Interviewer: The target is a DUF1330 domain-containing protein from Litoribrevibacter, possibly a single domain of it, and the binder is a nanobody, numbered sequentially along its chain.

Target sequence: MAYEIHVGVRVEDEAGYQAYREGMYPILQKYQGDFVFDLSVDKLLKSPLEEAVNRVFIIRFCDQAKKEAFFSDPEYLAVRQQYFEPSVGYSAMLRAYDVESGIEG

Starting nanobody: EVQLVESGGGLVQAGGSLGLSCSASGLTSIIDSMGWYRQAPGKQREFVARIYLNGITKYADTVKGRFTISRDNAKNTVYLQMNSLKPEDTAVYYCSSNTSEFENYWGQGTLVTVSS

In silico complex, binder last:
Amino acid sequence: MAYEIHVGVRVEDEAGYQAYREGMYPILQKYQGDFVFDLSVDKLLKSPLEEAVNRVFIIRFCDQAKKEAFFSDPEYLAVRQQYFEPSVGYSAMLRAYDVESGIEG
Amino acid sequence: EVQLVESGGGLVQAGGSLGLSCSASGLTSIIDSMGWYRQAPGKQREFVARIYLNGITKYADTVKGRFTISRDNAKNTVYLQMNSLKPEDTAVYYCSSNTSEFENYWGQGTLVTVSS
């Protein structure tokens, strides 16, 4: 069962956030993770969140254990501290769930 | 399970000072940032202050220069020093925590009443 997380963030420093994405992406791939959707949000029409977000993305891992390992990886945590924390003013996990494989359209 | 417990609320006169604290327990993920929100009766919850692991702080415009956020990483505790309090600061103050997995946790709230 694949595992997906839906995340919303408020990016306040675009260059710093881009550096975060560039630093984290190779590490994400090590854990068989990849972005499924990655959206720039111009206008927030309805939201239950405590603060506004301007970026929404979905990351898929091959399973939940890989997701947990990725977010515990010391190399990822260093990239997060250096680039994500200074660049993002708010973040929220919107949903997390198992995804059935083999669905065909 | 992560739990956030606020303390330090109470009644204070306008112009006075009050310190809040919030301790996190049950940690399963790295706490990325901790902060404070507040909700006055009949109003929406609003941002007050936040502090990140790297020491960066952010404040709402309405509290800049009067409130100071700090944290003790060894104790997973965040503090809010509130000075020059005004009646409009009266609210339930909620501790908030974000983890490295983008999870949000909230405390039960502590009431601060500022009398004129």

Where is the site?

Designer: It spans the target's helical residues F71, L77, R80 and E85, a strand running from G89 to M93, and the loop glutamates E12, E50 and E51. The structures and binding effects here may be plausible, but all are computed rather than measured.

Interviewer: What does T99→Y do in the binder's CDR3?

Designer: The predicted effect is negative. Threonine only grazes target R80, and with tyrosine the model cannot place the nanobody reliably. The ring may be too bulky, but no contacts are available to confirm that.

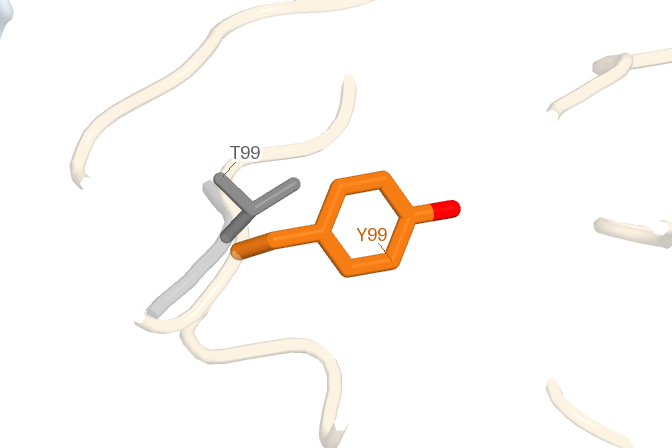
T99→Y, with no target residue near enough to draw; close-ups show the old side chain in gray, the new in orange and target residues in blue. Throughout, dashed lines are the polar contacts of just the one model drawn; some don't hold up in repeat predictions, and the text doesn't count them.

Interviewer: And F102→R, in the same loop?

Designer: It scores below the parent sequence. Phenylalanine nestles among target V7, F71, R80, F84 and M93, and its backbone hydrogen-bonds to that of M93. Arginine yields no trustworthy pose, probably because a charge suits this largely nonpolar pocket poorly.

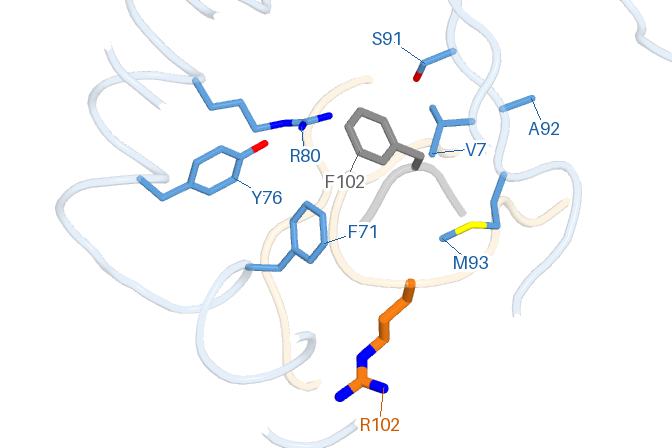
F102→R laid onto the earlier design's pose, with target V7, F71, R80 and M93.

Interviewer: What about E101→A next door?

Designer: This candidate is more likely to bind, by the model, and becomes the parent sequence. Alanine still touches target F71 but gives up the salt bridge to K67. Elsewhere, binder D32 settles against R80, and binder R50 forms a salt bridge with E51 while nearing the like-charged R10. The benefit may come from those shifts, though the contacts leave the cause open.

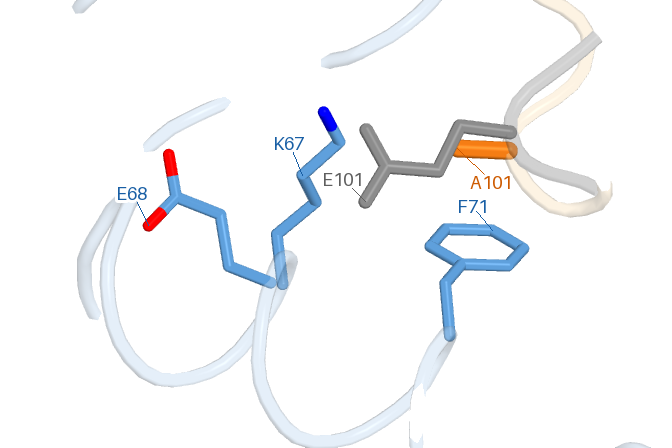
E101→A beside target K67, E68 and F71.

Interviewer: How does N54→G fare in CDR2?

Designer: The calculation strongly favors it, so it is carried forward. Asparagine rests against target Q81 and E85 and hydrogen-bonds to both, whereas glycine keeps only the backbone bond to E85. Binder I56 gains contact with E85 and Y37 with E50, while D32 and N104 lose some contact. Glycine's small size and flexible backbone may let the loop sit more comfortably.

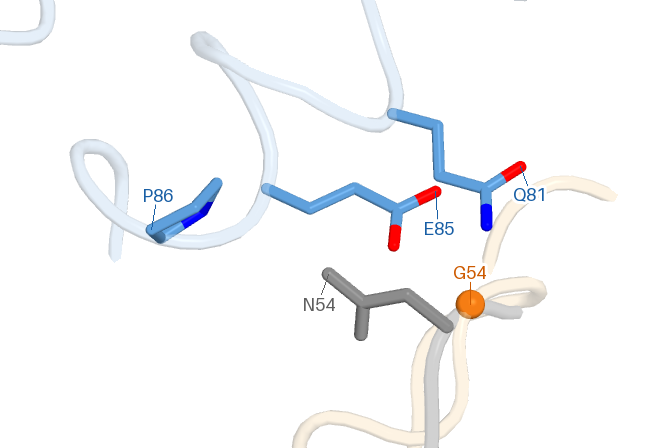
N54→G near target Q81, E85 and P86.

Interviewer: What happens with I56→V, also in CDR2?

Designer: The predicted effect is neutral, and isoleucine stays. The shorter valine still meets target E85 but no longer reaches P86, suggesting that contact is dispensable.

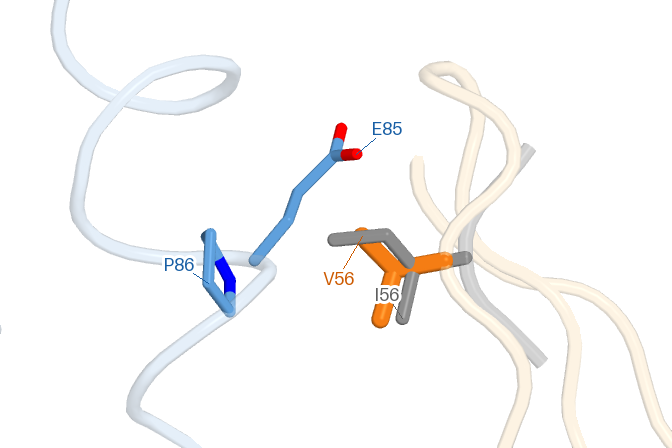
I56→V with target E85 and P86.

Interviewer: And the nearby L53→R?

Designer: It scores level with the parent sequence and is not kept. Leucine just brushes target E85, and arginine brushes Q81 as well without forming a salt bridge. Binder K58 also ends up near the like-charged target R10.

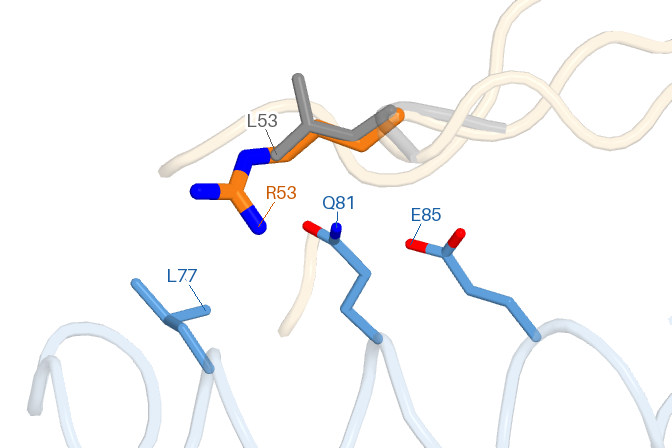
L53→R with target L77, Q81 and E85.

Interviewer: How about R50→M + G54→P + S100→T + F102→Y, across CDR2 and CDR3?

Designer: The combination is heavily disfavored by the calculation. Methionine makes no lasting contact, losing arginine's salt bridge to target E51 and hydrogen bond to the G89 backbone. Proline touches E85 but, lacking a backbone NH, cannot donate a hydrogen bond as glycine can. Threonine keeps serine's bonds and adds contact with L77 and R80. Tyrosine stays in the pocket and bonds to target Y20, but loses contact with R80. Binder D32, F47 and Y52 lose contacts too. The lost polar bonds are plausible causes, but no single substitution can be blamed.

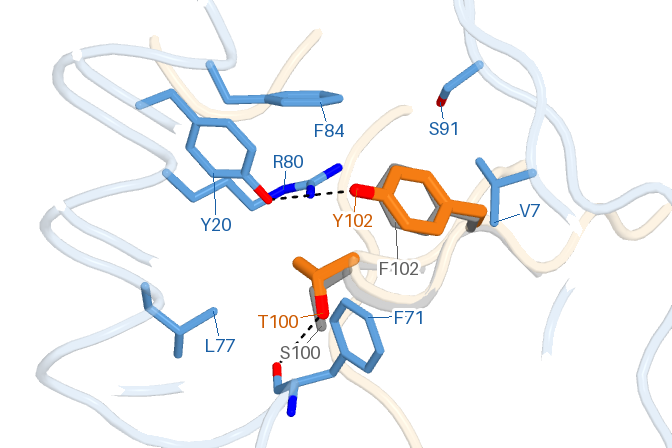
F102→Y and S100→T among target Y20, F71, L77, R80 and F84.

Interviewer: What does Y52→F do in CDR2?

Designer: Binding is about as likely as before, by the model, so tyrosine remains. Both rings lie against target E85. Removing the hydroxyl forfeits a hydrogen bond to the V88 backbone, apparently at little cost.

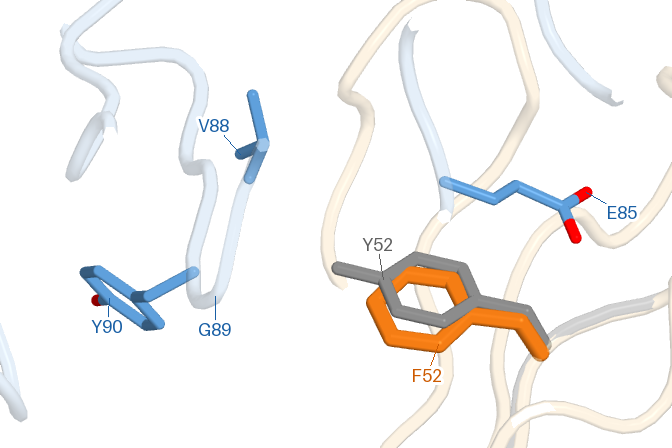
Y52→F beside target E85, V88 and G89.

Interviewer: And L53→Y?

Designer: The calculation has no clear preference, and leucine stays. Tyrosine only skims target Q81 and E85, so its larger ring finds little more to hold than leucine does.

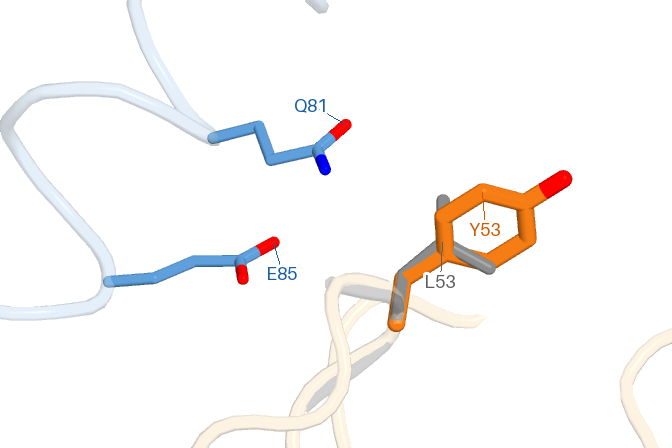
L53→Y near target Q81 and E85.

Interviewer: In CDR1, what comes of I30→V?

Designer: It scores about the same and is left behind. Both branched, nonpolar side chains rest against target L77, so the shorter one seems sufficient.

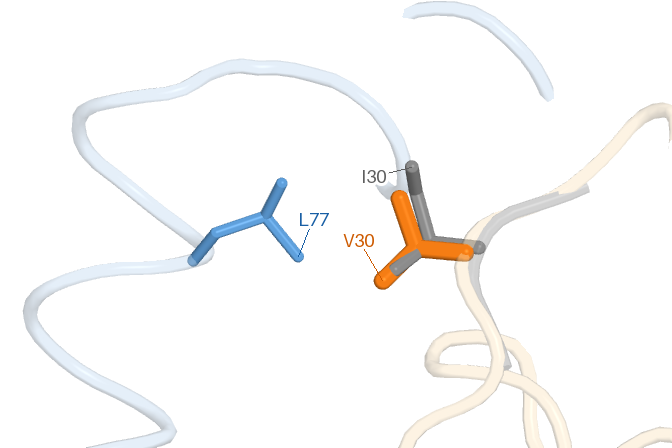
I30→V next to target L77.

Interviewer: What about K58→R in CDR2?

Designer: The predicted effect is positive, giving a new parent sequence. Both residues form a salt bridge with target E12, but arginine trades lysine's contact with G89 for a hydrogen bond to the V88 backbone. Its broad guanidinium group is probably better at serving both partners at once.

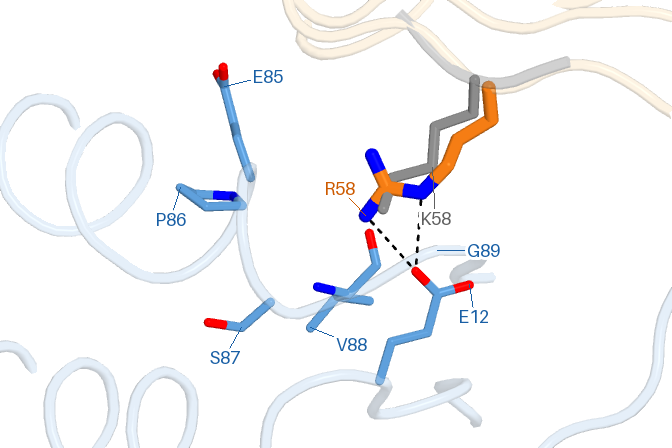
K58→R with target E12, V88 and G89.

Interviewer: With R58 in place, how does L53→R fare?

Designer: The predicted effect is again neutral, so leucine remains. Arginine passes lightly over target L77, Q81 and E85, where leucine grazes only E85. This position seems too peripheral to matter much.

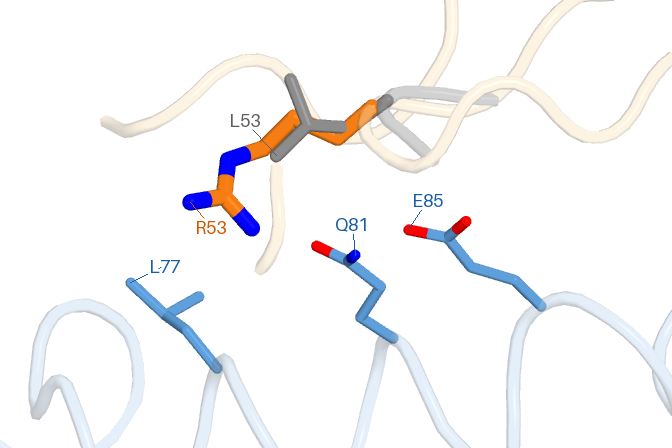
L53→R alongside target L77, Q81 and E85.

Interviewer: And R58→E?

Designer: That candidate is far less likely to bind, by the model. Arginine links target E12 and the V88 backbone, while glutamate leaves the pose uncertain. A negative charge facing E12 would presumably turn attraction into repulsion, consistent with lysine and arginine both being accommodated.

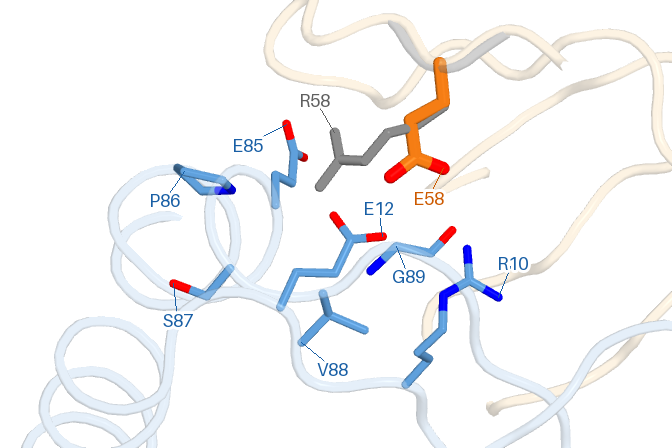
R58→E laid onto the earlier design's pose, with target R10, E12 and V88.

Interviewer: Back in CDR3, what does S100→V do?

Designer: It ties with the parent sequence and is not adopted. Valine gives up serine's hydrogen bond to the target F71 backbone but leans against F71 and L77, keeping the contact and backbone bond with R80. Binder R58 also meets G89. Nonpolar contact may roughly offset the lost bond.

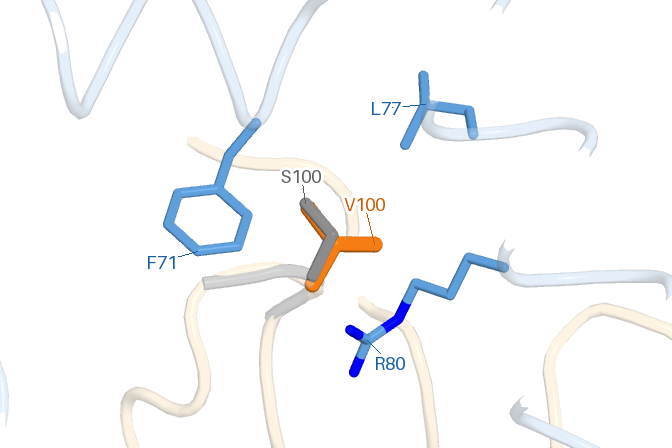
S100→V among target F71, L77 and R80.

Interviewer: What about I30→V on this parent sequence?

Designer: The calculation is again indifferent, and isoleucine stays. Either residue now makes only glancing contact with target L77.

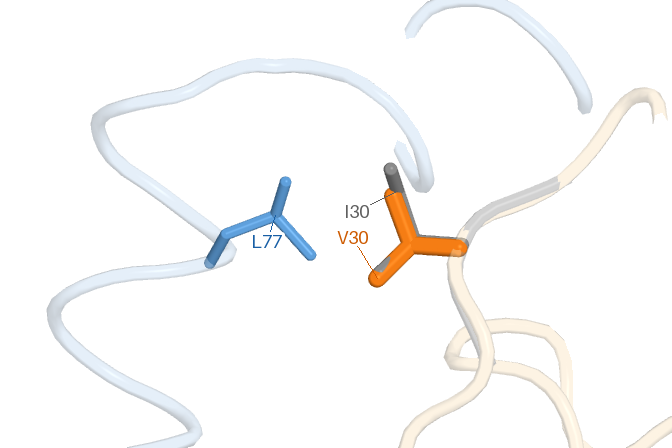
I30→V near target L77.

Interviewer: And R50→K in CDR2?

Designer: Predicted binding is essentially unchanged, so arginine is retained. Lysine keeps the hydrogen bond to the target G89 backbone, losing both the salt bridge to E51 and the unfavorable closeness to R10. Those changes may cancel. Binder R58 meanwhile gains contact with G89 and a bond to the P86 backbone.

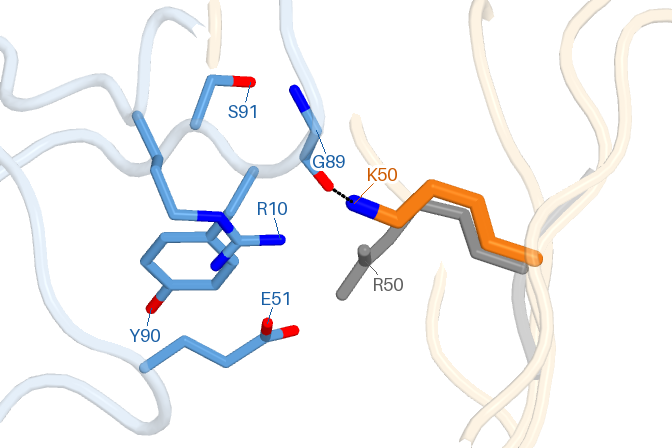
R50→K with target R10, E51 and G89.

Interviewer: How does I56→V + N98→T + S100→V + A101→E fare?

Designer: It scores above the parent sequence and replaces it. In CDR2, V56 keeps target E85 and lets go of P86. In CDR3, T98 only grazes S91, losing asparagine's bond to its backbone, and V100 swaps the F71 hydrogen bond for nonpolar contact with F71 and L77. E101 still touches F71 and restores its salt bridge to K67, which binder E103 loses. Binder R45 gains a salt bridge to E50.

No one substitution earns the credit. Each valine is neutral alone, T98 is never tested separately, and E101 reverses an earlier favorable change, so its value may depend on its neighbors.

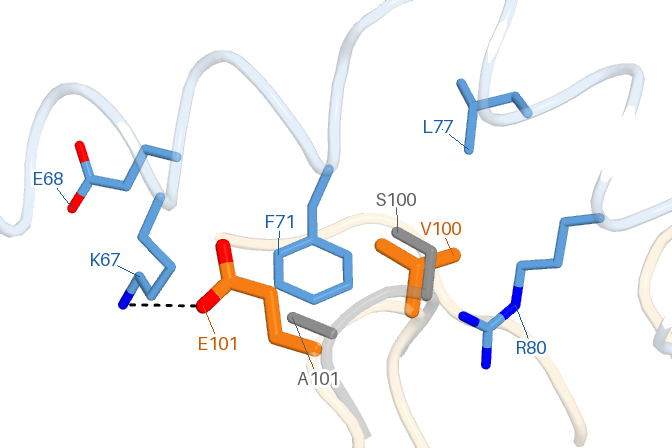
S100→V and A101→E with target K67, F71, L77 and R80.

Interviewer: Which design is best overall?

Designer: That last candidate, which scores far above the start and has a confidently predicted interface. Its net changes are N54→G + I56→V + K58→R + N98→T + S100→V.

Final nanobody: EVQLVESGGGLVQAGGSLGLSCSASGLTSIIDSMGWYRQAPGKQREFVARIYLGGVTRYADTVKGRFTISRDNAKNTVYLQMNSLKPEDTAVYYCSSTTVEFENYWGQGTLVTVSS

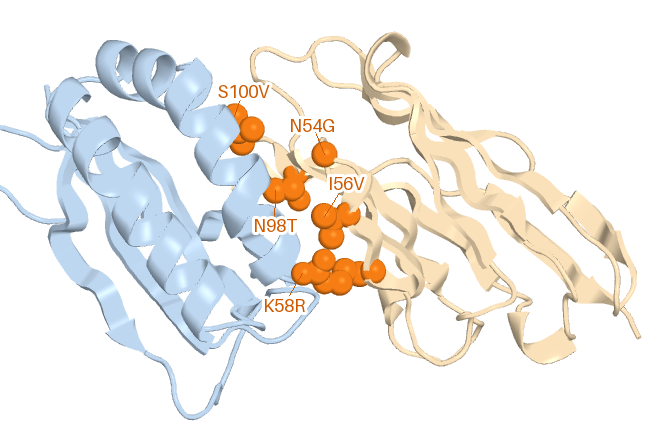
The whole final complex, with the target pale blue, the binder pale orange and side chains that differ from the start as orange spheres.

Interviewer: What does this target want from a binder?

Designer: The predictions favor phenylalanine at binder 102, in the pocket around target V7, F71, F84 and M93. They favor glycine at 54 beside E85, and a positive residue at 58 facing E12, preferably arginine. Around these, binder D32 pairs with target R80, while Y37, R45 and R50 engage E50 and E51, though these pairings are mostly untested.

Position 50 accepts arginine or lysine, 52 either aromatic tried, 30 and 56 isoleucine or valine, and 100 serine or valine. Position 53 tolerates varied side chains, and the choice between alanine and glutamate at 101 appears to depend on context. The calculation argues against tyrosine at 99, arginine at 102, a negative charge at 58, and combining M50, P54, T100 and Y102.